The target is a DUF1905 domain-containing protein from Nocardioides.

Target sequence: MESAAAGGEPDGGGTWEFEAEPWPYETGSWVFVTLPEDVDEEVRLLSGPRRGFGSVRVEVSCGSSTWSTSVFPSADGFVLPLKAAVRRAELLEVGSPARFTLRLL

Starting nanobody, numbered sequentially along the chain rather than by an antibody scheme: EVQLLESGGGLVQPGGSLRLSCAASGRQDGIAIMAWFRQAPGKERELVSEINVFGTTNYADSVKGRFTISRDNSKNTLYLQMNSLKPEDTAVYYCNADNMATAPDAGYWGQGTLVTVSS

Co-folded model of the target and the binder:
């Protein structure tokens, strides 16, 4: 299933690798991935001191892109917004799974 | 690529109300969270309220029940309705897109609007 710290063990926690499928919101005006359940739960547990109101600051890597953003709650767990520049650079498409590394900031 | 312009600040007596607006212009893709921050003299900037693209809102404990954040996507405008204002609400209020908690240089900030609550 998901590979917990696939070969790159986190330095004391707070970094995850996972595969997720981008999905559109409001006719594609926004595109997100949903964090897998186990990653979602660990982010909740480890983010308490760093959490804003419900959003959590993260650094994300996909392919050759690394950027900062927030994950924030939805009905199905934390979601990660995919900025258009990153989607173009990494050819991320709705319905096509991609691999992400996420690190708590 | 996104420009944020706050308005609606001013001088108001305790117990009064103000409505802050933040007009967003420019390219808006990838903006999923907008927020209001404030900075009082001598204090660090603090998160007051945020709203995400799904309509979920959050508030600092100090403003719950008194402030209401809202967003009008048709006008690309973020609002903060501030009721029952207190002297401790005095601050410069800043609009933020992408909730600048993610990175100081990755989000967008307005120039701020001053709110003074004084008798």
């Amino acid at each position: 299933m998901e590979s917990a710290a696939a070969g790159g063990e986190p330095d004391g926690g707070g970094t995850w690798e996972f595969e997720a499928e981008p999905w559109p919101y409001e006719t594609g005006s926004w595109v997100f991935v949903t964090l897998p359940e186990d990653v979602d739960e660990e982010v909740r547990l480890l983010s308490g001191p760093r959490r804003g109101f419900g959003s959590v600051r993260v650094e994300v890597s996909c392919g050759s892109s690394t950027w900062s953003t927030s994950v924030f709650p939805s009905a199905d767990g934390f979601v990660l917004p995919l900025k258009a520049a990153v989607r173009r650079a990494e050819l991320l498409e709705v319905g096509s799974p991609a691999r992400f590394t996420l690190r708590l900031l | 690529e996104v420009q944020l312009l706050e308005s609606g600040g001013g001088l108001v007596q305790p117990g009064g109300s103000l409505r802050l607006s933040c007009a967003a212009s420019g390219r808006q893709d990838g903006i999923a969270i907008m927020a209001w921050f404030r900075q009082a003299p001598g204090k660090e900037r603090e998160l007051v309220s945020e709203i995400n693209v799904f309509g979920t809102t959050n508030y600092a404990d100090s403003v719950k029940g008194r402030f209401t954040i809202s967003r009008d996507n048709s006008k690309n405008t973020l609002y903060l309705q501030m009721n029952s204002l207190k002297p401790e609400d005095t601050a410069v209020y800043y609009c933020n897109a992408d909730n600048m908690a993610t990175a100081p240089d990755a989000g967008y900030w307005g120039q701020g609007t001053l709110v003074t609550v004084s008798s």

All structures and binding outcomes here are computational predictions, not measurements.

## Trial 1: Positions 54 and 98

Problem: How does the starting binder fare with p.Phe54Tyr in CDR2 and p.Asp98Gln in CDR3?

Solution: The pair is predicted to be strongly deleterious. Binder Phe54 originally nestles among target Trp23, Tyr25, Phe32, Phe72, Ser74 and Val79, while binder Asp98 grazes target Lys83. With a hydroxyl added to the ring and the acid's charge removed, no reliable complex emerges. Either substitution could be responsible.

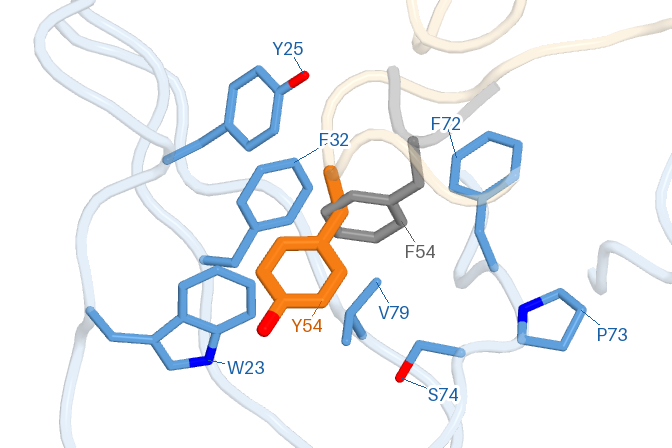
The p.Phe54Tyr site, with the old side chain gray, the new one orange, and target residues including Trp23, Tyr25, Phe32 and Phe72 blue. Dashes in these pictures mark polar contacts in a single prediction; some don't hold up in repeat predictions, and the text doesn't count them.

## Trial 2: Position 98

Problem: What does p.Asp98Gln do alone?

Solution: Predicted binding is greatly reduced. The light touch on target Lys83 again gives way to an uncertain pose. Glutamine is longer and neutral, so the loss may reflect size or charge. Because this substitution suffices for the earlier drop, the effect of binder Tyr54 remains unknown.

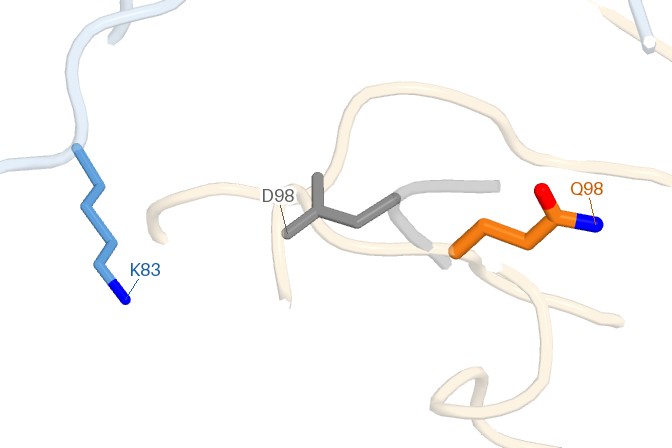
The p.Asp98Gln substitution with target Lys83.

## Trial 3: Position 98

Problem: What happens with p.Asp98Asn, which keeps the size of aspartate?

Solution: This variant ranks far lower, and it too cannot be placed on the target with confidence. Since asparagine is so similar in shape, the negative charge near target Lys83 probably matters. The starting design remains the running best.

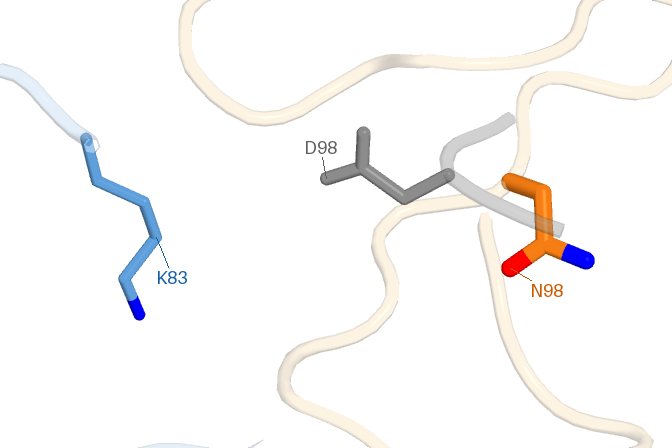
The p.Asp98Asn substitution with target Lys83.

## Trial 4: Position 32

Problem: What follows from p.Ala32Tyr in CDR1?

Solution: The substitution is predicted to be beneficial. Alanine lies against target Phe32, Phe72 and Pro81; tyrosine keeps these partners and reaches target Trp30. The pose shifts, separating binder Leu47 and Ala60 from target Phe53, and binder Val53 from target Phe72. Fuller packing on this aromatic surface plausibly outweighs those losses, and Tyr32 enters the running best.

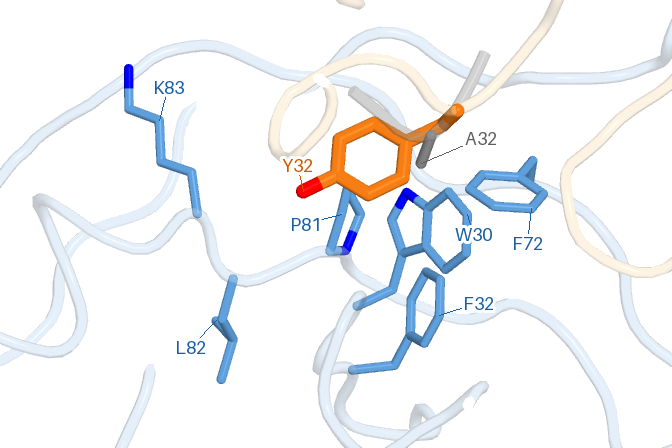
The p.Ala32Tyr substitution with target Trp30, Phe32, Phe72 and Pro81.

## Trial 5: Position 32

Problem: How does p.Tyr32Phe, which removes only the hydroxyl, compare with the running best?

Solution: It is computed to be unfavorable. The ring still meets target Trp30, Phe32, Phe72 and Pro81, although binder Phe54 loses touch with target Ser74. The hydroxyl seems useful, but these contacts do not show why. Tyr32 stays.

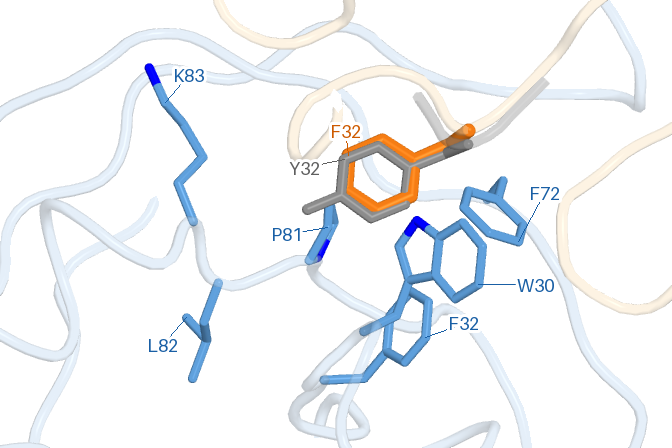
The p.Tyr32Phe substitution with target Trp30, Phe32, Phe72 and Pro81.

## Trial 6: Positions 56 and 104

Problem: What comes of combining p.Thr56Val in CDR2 with p.Pro104Glu in CDR3?

Solution: Predicted binding is greatly improved. Binder Thr56 rests on target Phe53, whereas valine, similar in shape but nonpolar, rests on target Pro73. Neither proline nor glutamate at binder position 104 holds a lasting contact. Elsewhere, binder Tyr32 gains hydrogen bonds to the backbone of target Val31 and Leu82, and binder Met100 pairs backbone to backbone with target Ser70.

Valine may suit the nonpolar proline ring, and replacing Pro104 may let CDR3 settle differently, but their contributions cannot be separated. Both join Tyr32 in the running best.

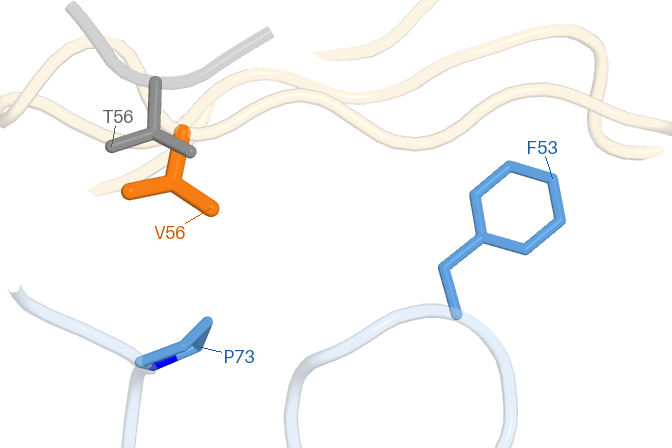
The p.Thr56Val substitution with target Phe53 and Pro73.

## Trial 7: Position 32

Problem: What does p.Tyr32Phe do in this new background?

Solution: It is predicted to be strongly deleterious, leaving no dependable pose. Binder Tyr32 now contacts target Trp30, Phe32, Phe72, Pro81 and Lys83 and hydrogen-bonds to the backbone of Val31 and Leu82. Phenylalanine has no side-chain group for such bonds, which may explain why the penalty is larger than before.

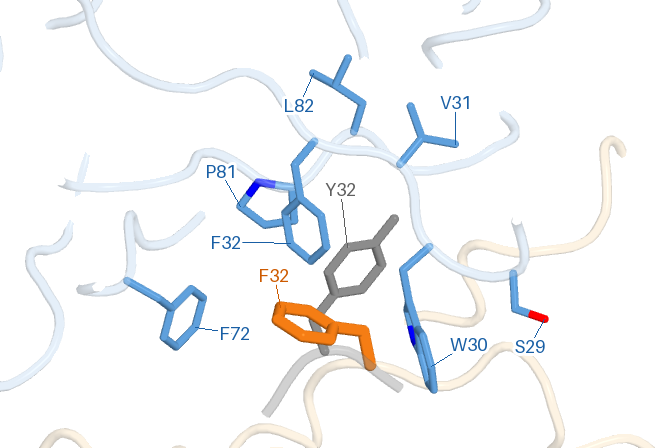
The p.Tyr32Phe substitution with target Trp30, Val31, Phe32 and Leu82.

## Trial 8: Positions 98 and 102

Problem: How do p.Asp98Leu and p.Thr102Asp, both in CDR3, affect the running best?

Solution: Together they are computed to be highly unfavorable. Binder Asp98 forms a salt bridge with target Lys83 in the running best, but leucine finds no stable partner. Binder Thr102 only brushes target Ser68, and aspartate brushes Ser68 and Thr69. As the pose moves, binder Ile31 and Ala101 pack against target Trp30, while Tyr32 leaves it and Ile31 loses its hydrogen bond to it. The missing salt bridge is a likely cause, though neither substitution is isolated.

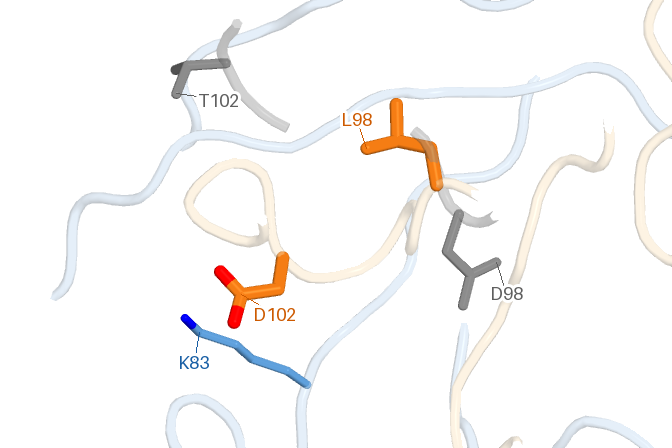
The p.Thr102Asp and p.Asp98Leu substitutions with target Lys83, the old binder laid onto the new pose.

## Trial 9: Position 54

Problem: What is the effect of p.Phe54Leu, an aliphatic side chain in place of an aromatic one?

Solution: The design ranks far lower. Leucine keeps target Tyr25 and Phe32 and picks up Phe72, but gives up Trp23, Ser74 and Val79. Hydrogen bonds from binder Ile31 to target Trp30 and from binder Tyr32 to target Val31 also disappear. This pocket seems to need a broad, flat ring as well as hydrophobicity.

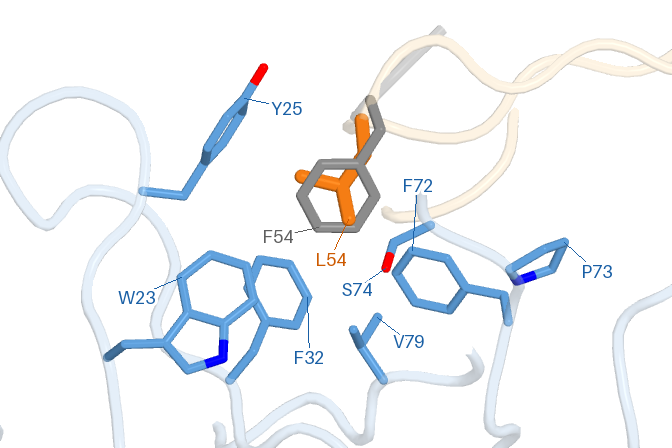
The p.Phe54Leu substitution with target Trp23, Tyr25, Phe32, Phe72, Ser74 and Val79.

## Trial 10: Position 32

Problem: How does the flexible side chain of p.Tyr32Met compare?

Solution: Predicted binding is sharply reduced. Methionine still reaches target Trp30, Phe32 and Phe72, but loses Pro81, Lys83 and the hydrogen bonds to Val31 and Leu82. Binder Asn52, Val53 and Asn73 each shed some packing too. Tyrosine apparently supplies both a rigid ring and a polar anchor, and methionine reproduces neither.

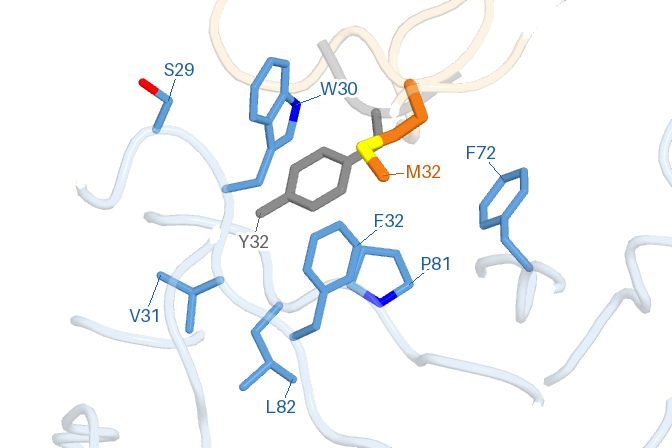
The p.Tyr32Met substitution with target Trp30, Val31, Phe32, Phe72, Pro81 and Leu82.

## Trial 11: Positions 53 and 58

Problem: What results from p.Val53Ile together with p.Asn58Ser in CDR2?

Solution: The combination is computed to be strongly unfavorable. Isoleucine retains valine's contacts with target Tyr25, Trp30 and Phe32 and adds Phe72, while serine, like asparagine, lies against target Phe53. However, CDR1 loses the hydrogen bonds from Ile31 to target Trp30 and from Tyr32 to target Val31. This trial alone cannot assign the blame.

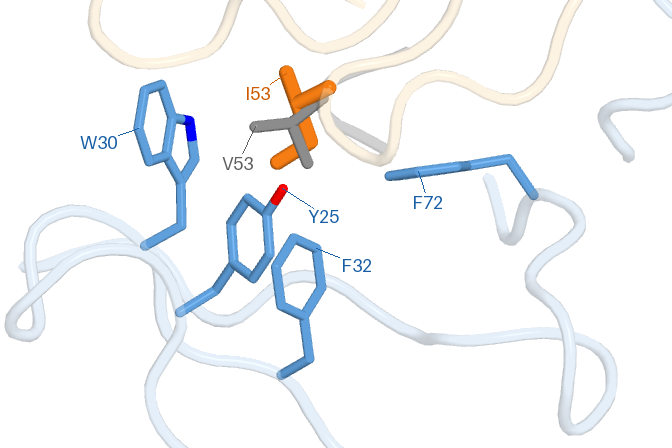
The p.Val53Ile substitution with target Tyr25, Trp30, Phe32 and Phe72.

## Trial 12: Position 58

Problem: What does p.Asn58Ser contribute by itself?

Solution: It is predicted to be neutral. Serine preserves the contact with target Phe53 and adds a hydrogen bond to the backbone of target Gly54, while binder Asp29 parts from target Ala84. Either small polar residue appears acceptable here, and the running best keeps Asn58.

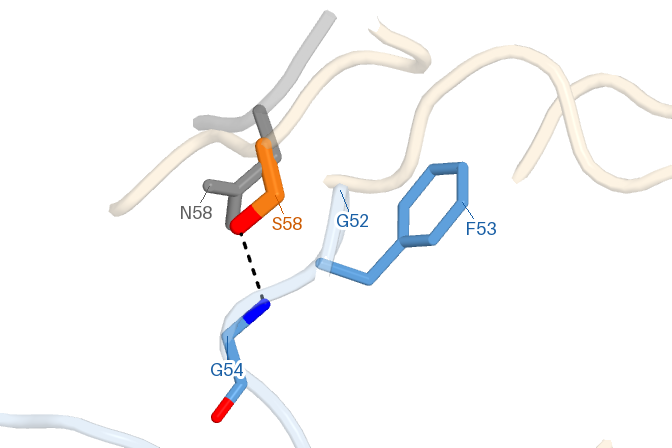
The p.Asn58Ser substitution with target Gly52, Phe53 and Gly54.

## Trial 13: Position 53

Problem: And what does p.Val53Ile contribute by itself?

Solution: It ranks far lower, enough to account for the drop in trial 11. Isoleucine touches the same target Tyr25, Trp30 and Phe32 as valine, yet binder Ile31 and Tyr32 again lose their bonds to target Trp30 and Val31. Binder Met100 gains contacts with target Thr69 and Ser70 without making up the difference. The extra carbon may crowd a snug site and displace CDR1.

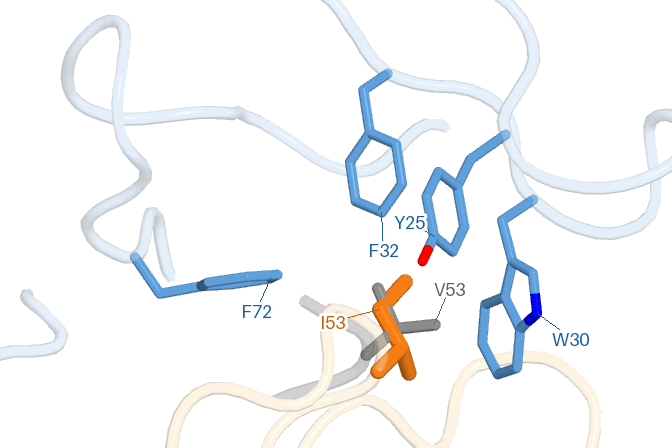
The p.Val53Ile substitution with target Tyr25, Trp30, Phe32 and Phe72.

## Trial 14: Positions 30 and 98

Problem: How does the binder respond to p.Gly30Leu in CDR1 with p.Asp98Arg in CDR3?

Solution: Predicted binding is much reduced. Binder Gly30 shares a backbone hydrogen bond with target Ser29, whereas leucine leans on target Trp30. Arginine forfeits the salt bridge to target Lys83 and finds no lasting replacement. The pose shifts, and binder Ile31 and Tyr32 lose their bonds to target Trp30 and Val31. Repulsion from the lysine, lost glycine flexibility, or both could be at work.

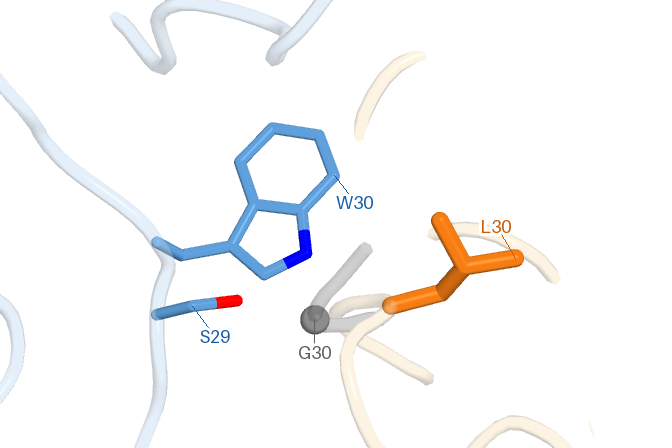
The p.Gly30Leu substitution with target Ser29 and Trp30.

## Trial 15: Positions 54 and 101

Problem: What happens when p.Phe54Leu is paired with p.Ala101Thr in CDR3?

Solution: The pair is predicted to be strongly deleterious. Leucine contacts target Trp23, Tyr25, Phe32 and Phe72, but again misses Ser74 and Val79. Threonine touches target Lys83 in place of alanine's packing on Ser68 and backbone hydrogen bond to Arg57. Binder Tyr32 no longer bonds to target Val31 or Leu82. Leucine alone is already costly, so threonine offers no rescue, and its own effect is unclear.

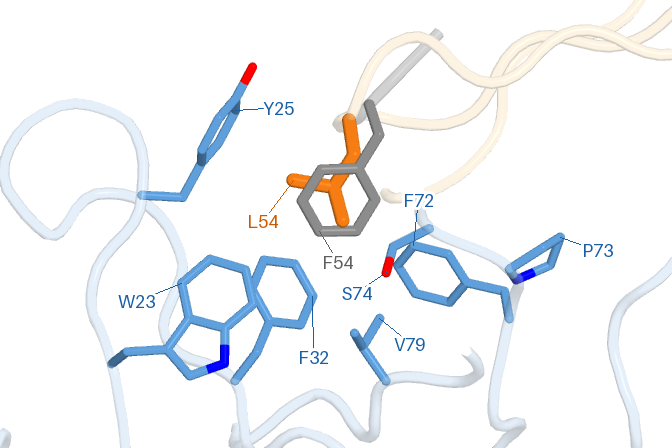
The p.Phe54Leu substitution with target Trp23, Tyr25, Phe32, Phe72, Ser74 and Val79.

## Trial 16: Positions 29 and 53

Problem: What is the outcome of p.Asp29Ser in CDR1 alongside p.Val53Ile?

Solution: The design ranks far below the running best. Serine drops aspartate's contact with target Ala84. Isoleucine keeps valine's packing partners and adds a backbone hydrogen bond to target Tyr25, but the pose shifts, breaking the bonds from binder Ile31 and Tyr32 to target Trp30, Val31 and Leu82. This resembles isoleucine alone, so serine cannot be judged separately.

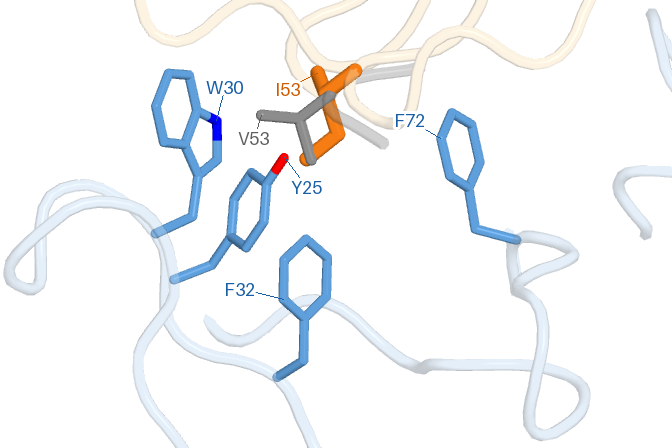
The p.Val53Ile substitution with target Tyr25, Trp30, Phe32 and Phe72.

## The overall best

The design from trial 6, carrying p.Ala32Tyr, p.Thr56Val and p.Pro104Glu, ranks far higher than the start, with a moderately confident predicted interface.

Final sequence: EVQLLESGGGLVQPGGSLRLSCAASGRQDGIYIMAWFRQAPGKERELVSEINVFGVTNYADSVKGRFTISRDNSKNTLYLQMNSLKPEDTAVYYCNADNMATAEDAGYWGQGTLVTVSS

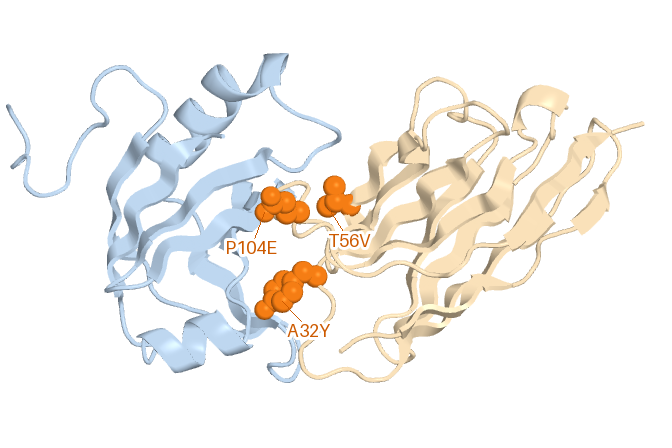
The final complex, with the target pale blue, the binder pale orange, and side chains that differ from the start as orange spheres.

## What this target wants

The predictions favor a binder fitted closely to the aromatic surface formed by target Trp23, Tyr25, Trp30, Phe32 and Phe72. They call for tyrosine at binder position 32, combining ring packing with hydrogen bonds to the target backbone, compact valine at 53, and phenylalanine at 54. Binder position 98 favors aspartate opposite target Lys83, while binder residues 99 to 101 add backbone hydrogen bonds to target Arg57 and Ser70. Binder Val56 and Glu104 are favored as a pair, and position 58 accepts asparagine or serine.

The predictions argue against removing the hydroxyl at binder position 32, enlarging Val53 to isoleucine, replacing the ring at 54 with leucine, or giving up the negative charge at 98. Even conservative substitutions can be costly here, and new contacts do not compensate in any trial where the modelled hydrogen bonds of CDR1 are lost.